Engineer: The target is a plasmid stabilization system protein from Bacteroidota: MYNSEILPFAKKDISEAASWYNSKEKGLGNRFIQAVRNKVMLIRQNPKISSIRYDTVQTAVLDIFPFMIHYTVDDFKKIVIIVGVFHTSLDPGRWTKRK

The starting minibinder is: MKREEAREILRKLLKVLKRPEFPKRELRKIAEEFEPLIEVMRDSKDKKERREYYELIALRGFVKMAIKHGGRDYGGIRNYLRRRARLFLEELKQ

Co-folded model of the target and the binder:
């Protein structure tokens, strides 16, 4: 199983989304954070599960929430680096109109 | 040294992103400017420089993602890129 690192700016992505969800419903931000943790664990177990990539970055969709985890893999060091967590509307495979 | 080169590229990126029009040519040039810096930093053993290397990888990827979008929904990507570039520039001052 690979180790993981979440870049500081990806941590900001997560905290900002969680704060936004908390402003919509009590506890929803905590559920968002848990969804991120769960997906990161799956990525650590199988870093190649994603079929969507650009440059050296891969993406994985969160359960329930319309967000993607963007990550890169260092196979030599056996580490997954979480580089961004943002809304699926910014994903290259999602060109349909969304808010 | 390498931090100053990174800062210069980030300043250029922020200048290019200042206008709302999709600047495909300029973004492509900036993506190319990241390449030699990423290569020089690839094998850094310093923990701080290694983290900066991954931030460069991430930012290059996001610039390439913006180019691939071809101007569709550019406003959202532009805002995200500006945010990431500003945060990284601030980090490099430390």
């Amino acid at each position: 199983m690979y180790n993981s690192e979440i870049l500081p700016f990806a941590k900001k992505d997560i905290s900002e989304a969680a704060s936004w969800y908390n402003s919509k419903e009590k506890g929803l931000g905590n559920r968002f954070i848990q969804a991120v943790r769960n997906k990161v664990m799956l990525i650590r177990q199988n870093p190649k599960i994603s079929s969507i990539r650009y440059d050296t970055v891969q993406t994985a969709v969160l359960d329930i929430f319309p967000f993607m985890i963007h990550y890169t893999v260092d196979d030599f060091k056996k580490i997954v680096i979480i580089v961004g967590v943002f809304h699926t509307s910014l994903d290259p495979g999602r060109w349909t109109k969304r808010k | 040294m390498k931090r100053e080169e990174a800062r210069e590229i980030l300043r250029k990126l922020l200048k290019v992103l200042k206008r709302p029009e999709f600047p495909k040519r300029e973004l492509r040039k900036i993506a190319e400017e990241f390449e030699p810096l990423i290569e020089v930093m690839r094998d850094s053993k310093d923990k701080k420089e290694r983290r900066e290397y991954y931030e460069l990888i991430a930012l290059r990827g996001f610039v390439k993602m913006a180019i691939k979008h071809g101007g569709r929904d550019y406003g959202g990507i532009r805002n995200y890129l500006r945010r990431r570039a500003r945060l990284f520039l601030e980090e490099l001052k430390q």

All structures and effects here come from computation, and none from experiment.

The first round changes the binder's E to L at position 55, D to N at 73 and F to M at 88. What happens?

Analyst: E55 starts against the target's L7 and F9, F88 also meets F9, and D73 has no lasting partner. The predicted effect is strongly negative. L55 and M88 keep those contacts and N73 reaches target S89 and W95, but the binder shifts, and its Y54 leaves target L7. No single edit can be blamed, and the start remains the working design.

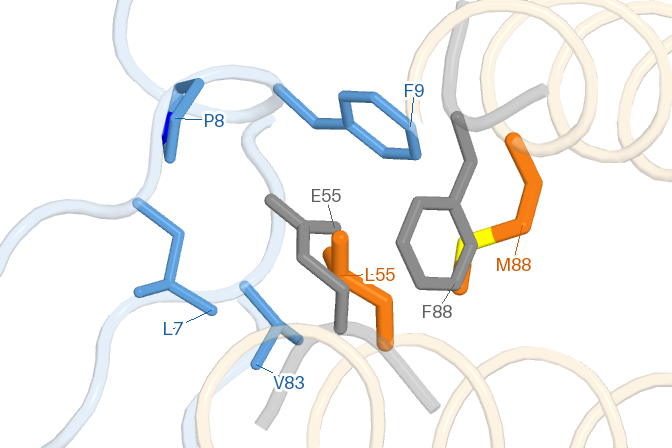
E to L at 55 and F to M at 88, with old side chains gray, new ones orange, and target L7, P8, F9 and V83 blue. Throughout, dashed lines are the polar contacts of just the one model drawn; the description keeps to bonds found in a majority of the models.

Engineer: What about M to D at position 65 with Y to W at 74?

Analyst: M65 lies among the target's Y54, F86 and P92, while Y74 makes no regular contact. Predicted affinity decreases sharply, and the binder can no longer be placed reliably. Burying a charge among hydrophobic rings is a likely cause, though the tryptophan may contribute.

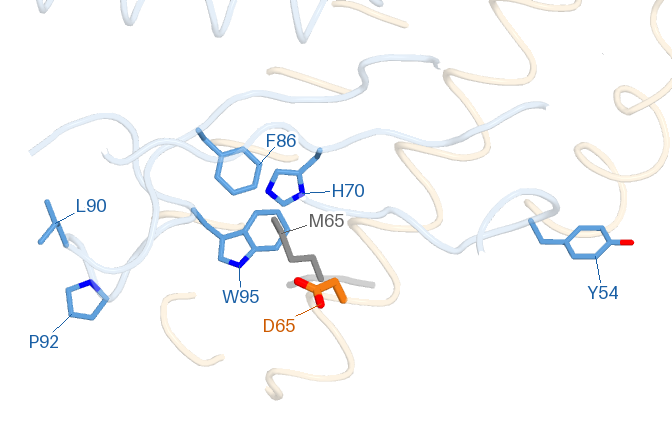
M to D at 65, near target Y54, F86 and P92.

Engineer: And E to F at position 55, alone?

Analyst: This replaces the glutamate beside target L7 and F9, and gives a much poorer predicted binder. F55 touches only F9, and the binder moves. A rigid ring may fit this spot badly despite being hydrophobic.

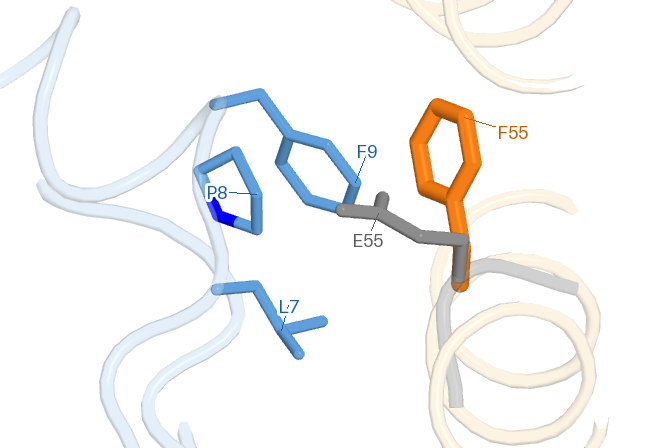
E to F at 55, beside target L7, P8 and F9.

Engineer: How does E to M at position 55 fare?

Analyst: Starting again from glutamate against target L7 and F9, predicted affinity increases, and M55 enters the working design. It spans target L7, P8 and F9, and the binder resettles with its A58 against F9 too. A flexible, unbranched hydrophobic chain probably follows this surface more easily than the earlier replacements. Binder R50 loses its salt bridge to target E5, as it also does in the leucine and phenylalanine rounds, so that loss cannot explain the differing outcomes.

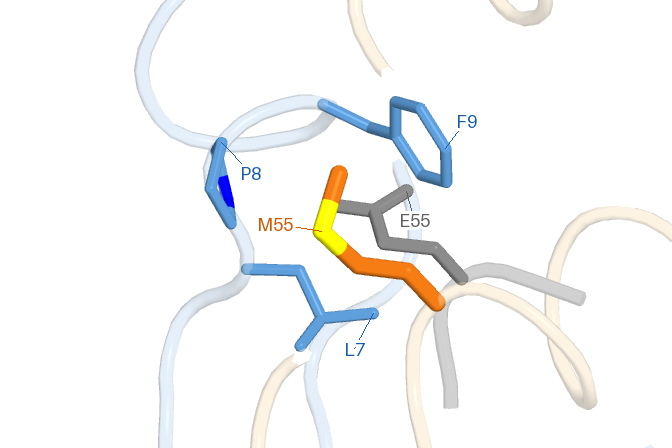
E to M at 55, beside target L7, P8 and F9.

Engineer: Next come R to N at position 84 and E to M at 91.

Analyst: Both sit in the binder's fourth helix. R84 rests on target F9 and F86 and forms a salt bridge with D13, while E91 grazes target P8. The modelled interaction gets stronger, and both edits carry forward. N84 keeps only F9, M91 settles against P8, and binder F62 gains target F9 and V83. Improved hydrophobic packing may outweigh the lost salt bridge, but the credit belongs to the pair.

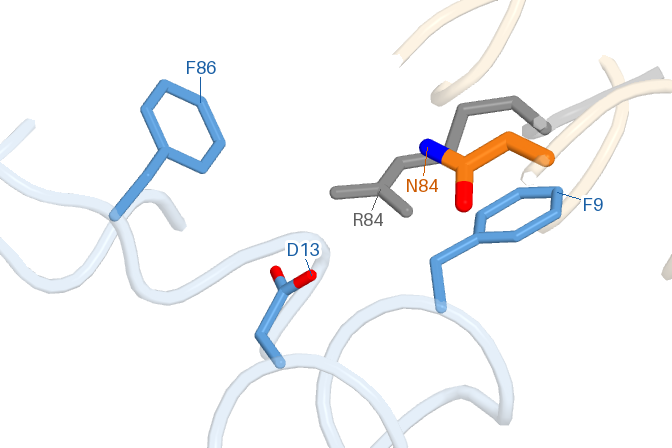
R to N at 84, with target F9, D13 and F86.

Engineer: What does I to M at position 77 do?

Analyst: I77, in the same helix, has no consistent target contact at this stage. Predicted affinity is essentially unchanged. Methionine finds no partner either, which probably explains the indifference, and the working design keeps isoleucine.

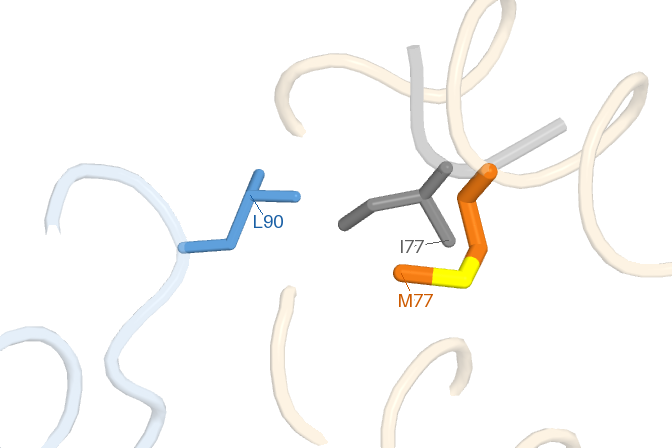
I to M at 77, with target L90.

Engineer: Now R to K at position 60, G to I at 61 and H to A at 69?

Analyst: In the binder's third helix, R60 forms a salt bridge with target D55, G61 skims target Y54 and D55, and H69 currently has no steady partner. The combination is predicted to be harmful. I61 meets target Y54 and V57, and A69 meets target W95, but the bridge from position 60 disappears, as does binder K68's hydrogen bond to the backbone of target R53. Added bulk at 61 may push its neighbours off this target loop.

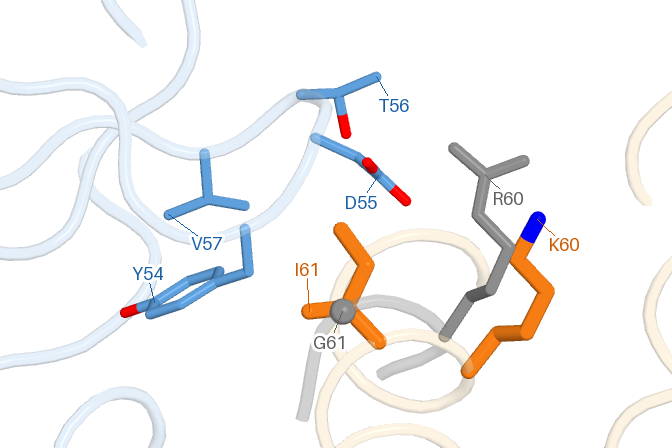
G to I at 61 and R to K at 60, by target Y54, D55, T56 and V57.

Engineer: What if R to K at position 60 comes alone?

Analyst: Replacing the arginine paired with target D55 is predicted to be harmless, with no real gain, so R60 stays. Lysine makes the same salt bridge. That suggests the previous setback involves the edits at 61 or 69.

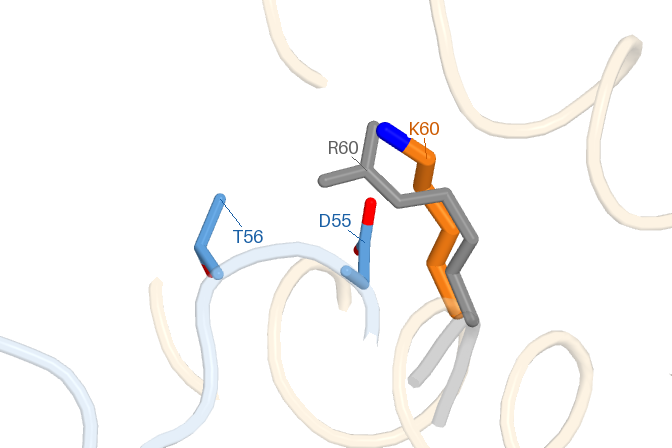
R to K at 60, by target D55 and T56.

Engineer: How about S to V at position 44, R to K at 60 and M to L at 65?

Analyst: S44 sits in a binder loop without a regular target partner, R60 pairs with target D55, and M65 lies against target Y54 and F86. The predicted effect is positive, and all three join the working design. Each new residue keeps its predecessor's contacts, or lack of them, while binder L87 gains target K12. Leucine may fit the aromatic patch more snugly, but the contacts do not clearly explain the gain, and V44 could matter indirectly.

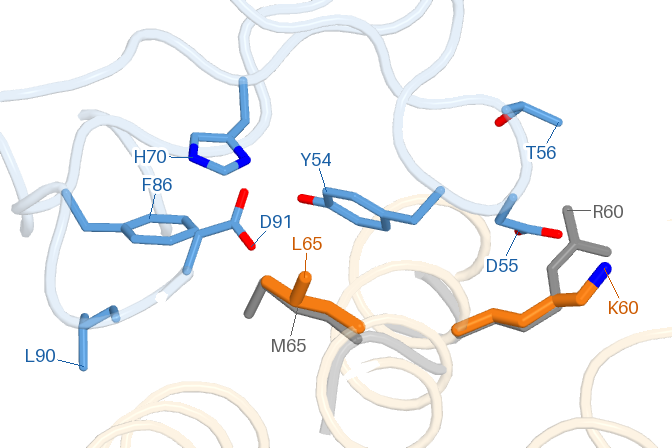
M to L at 65 and R to K at 60, near target Y54, D55 and F86.

Engineer: Then Y to F at position 54, I to T at 57 and I to F at 77?

Analyst: The binder's Y54 rests on target L7 and I81 and hydrogen-bonds to D74. I57 brushes target D55, T56 and T72, and I77 just reaches target L90. The modelled interaction gets weaker. F54 adds target I79 and F77 presses against L90, but without the tyrosine hydroxyl the bond to D74 is gone. That loss may contribute, though it cannot be separated from the other edits.

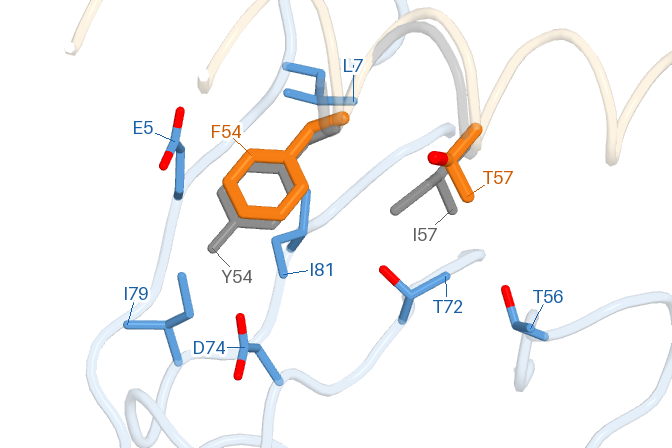
Y to F at 54 and I to T at 57, with target L7, T56, D74, I79 and I81.

Engineer: What follows from L to F at position 59 and L to T at 65?

Analyst: L59 lightly touches target F9, and L65 covers target Y54 and F86. The pair is predicted to be very harmful. F59 engages F9, but T65 holds no stable contact, and the binder shifts, breaking its K60 bridge to target D55. Threonine is probably too short and polar for the patch, consistent with the aspartate round, although neither edit at 65 comes alone.

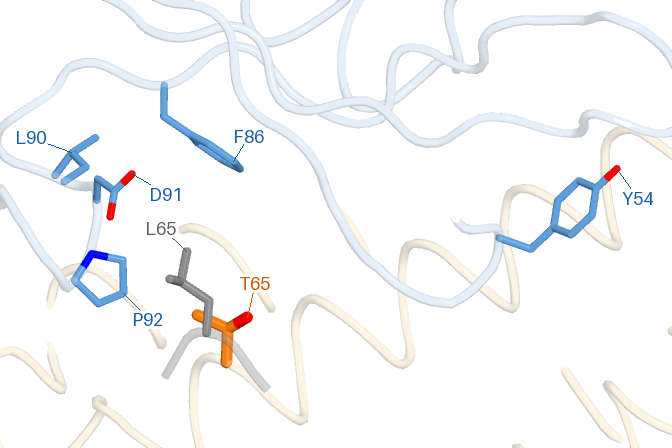
L to T at 65, near target Y54, F86 and P92.

Engineer: And R to E at position 51, K to F at 64 and I to L at 77?

Analyst: R51 forms a salt bridge with target E5 and touches P8, K64 bridges to target D55, and I77 grazes target L90. The predicted effect is about neutral, and the edits are not kept. E51 and F64 lose the bridges but still touch P8 and D55 respectively, while L77 leans on L90. Binder R50 takes over the pairing with E5, and K60 still serves D55, which may cushion the losses.

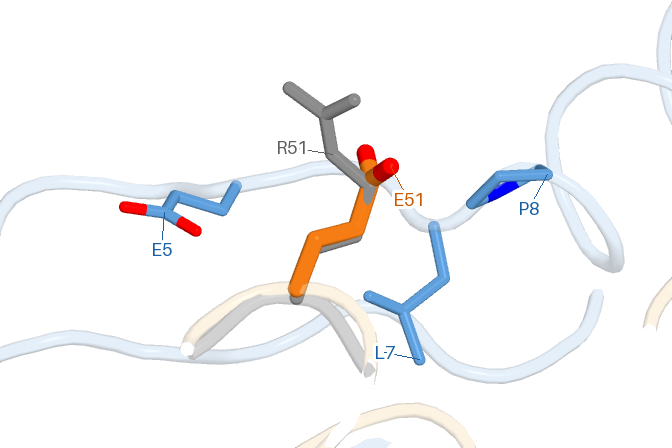
R to E at 51, with target E5, L7 and P8.

Engineer: What about R to E at position 50 with H to G at 69?

Analyst: R50 lies alongside target K77, and H69 now touches target P92. The modelled interaction stays about as strong, so the working design stands. E50 forms a salt bridge with K77 but also approaches the target's negative E5, so attraction and repulsion may cancel. G69 hardly reaches P92.

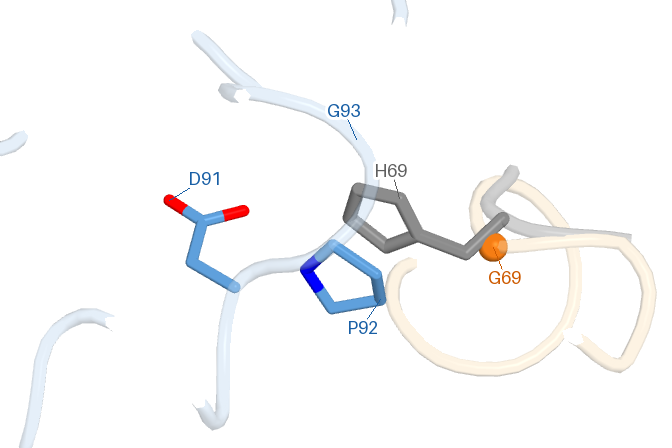
H to G at 69, by target D91, P92 and G93.

Engineer: How does F to P at position 62 turn out?

Analyst: F62 nestles among the target's F9, V83 and F86. Predicted affinity decreases greatly. Proline holds none of those contacts, the binder moves, and its L65 loses target F86. Proline both removes the aromatic ring and lacks the backbone hydrogen needed for helical bonding, so lost packing and a distorted third helix are both plausible causes.

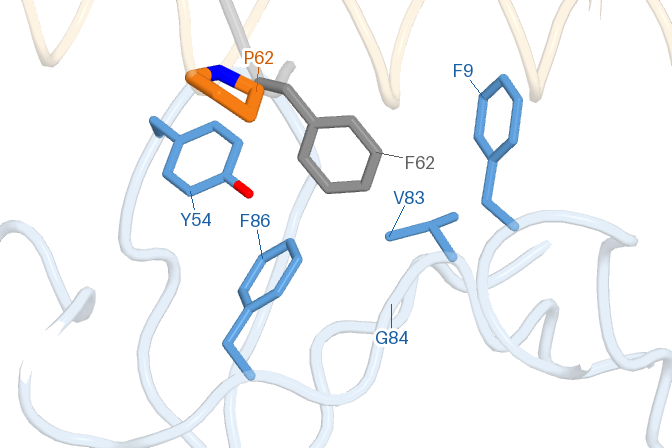
F to P at 62, among target F9, V83 and F86.

Engineer: Next are Y to W at position 54, L to V at 59 and K to I at 68.

Analyst: Binder Y54 meets target L7, I81 and D74, L59 skims target F9, and K68 hydrogen-bonds to the backbone of target R53. The result is a comparable predicted binder, and it is not adopted. W54 lies against target L7, T72, D74 and I81, V59 meets F9, and I68 reaches target P92. The hydrogen bonds to D74 and R53 thus seem replaceable, perhaps because broader packing compensates.

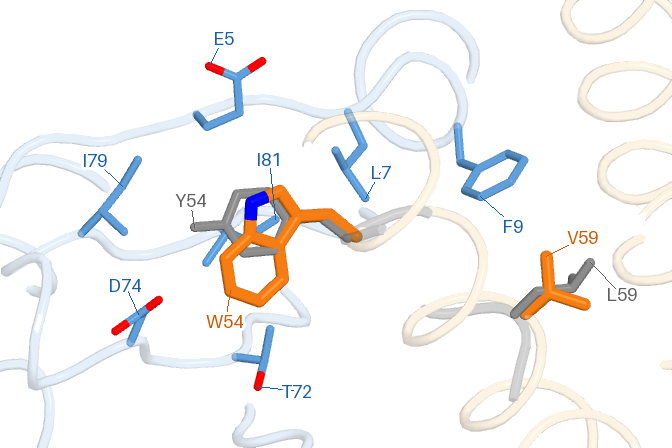
Y to W at 54 and L to V at 59, with target L7, F9, T72, D74 and I81.

Engineer: And R to D at position 50, R to Y at 51 and M to Y at 55?

Analyst: R50 touches target K77, R51 pairs with target E5 and meets P8, and M55 spans target L7, P8 and F9. The predicted effect is negative. D50 has no lasting partner, while Y51 hydrogen-bonds to E5 and touches L7. Y55 keeps methionine's contacts, but binder M91 leaves P8. A ring at 55 may again fit awkwardly, though the lost positive charges could also count.

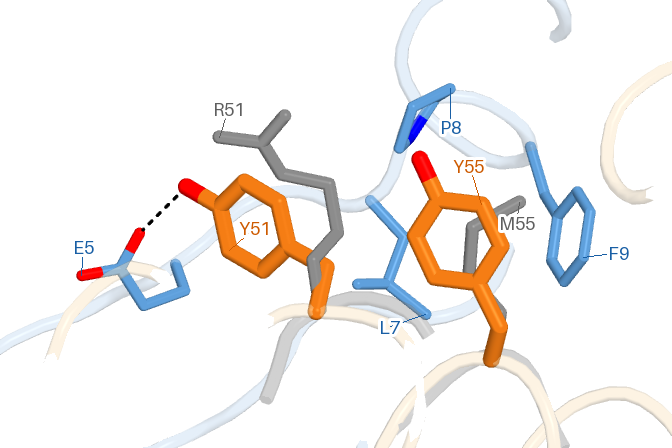
M to Y at 55 and R to Y at 51, beside target E5, L7, P8 and F9.

Engineer: Which design is best overall?

Analyst: The working design from round nine is a far better predicted binder than the start. It carries S to V at 44, E to M at 55, R to K at 60, M to L at 65, R to N at 84 and E to M at 91.

Its sequence is: MKREEAREILRKLLKVLKRPEFPKRELRKIAEEFEPLIEVMRDVKDKKERREYYMLIALKGFVKLAIKHGGRDYGGIRNYLRRNARLFLEMLKQ

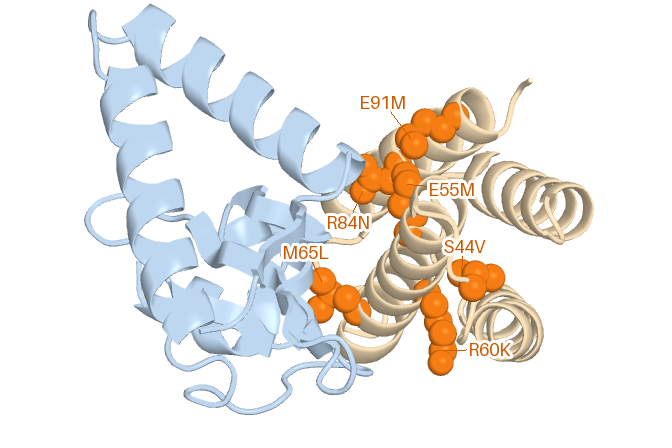
The final complex, with the target pale blue, the binder pale orange, and side chains that differ from the start as orange spheres.

Engineer: So what does this target want from a binder?

Analyst: The predictions favor hydrophobic cover for the target's L7, P8 and F9, supplied by binder M55, A58, F62, L87, F88 and M91. Flexible methionine at 55 is the only gain isolated to one edit, while N84 and M91 help as a pair. They also favor keeping the ring at 62 against target F9, V83 and F86, leucine or methionine at 65 against target Y54 and F86, and tyrosine or perhaps tryptophan at binder position 54.

Around that core, the best design meets target acids with polar partners: R51 for E5, K60 and K64 for D55, Y80 for D13, and R83 for D13 and E16. Either lysine or arginine serves at 60, and some salt bridges appear dispensable, though positions 80 and 83 are never varied. Binder positions 50, 69 and 77 look comparatively tolerant.

The predictions argue against phenylalanine at 55 and proline at 62. Less certainly, since those edits come in groups, they disfavor tyrosine or leucine at 55, short polar or charged residues at 65, and bulk at 61.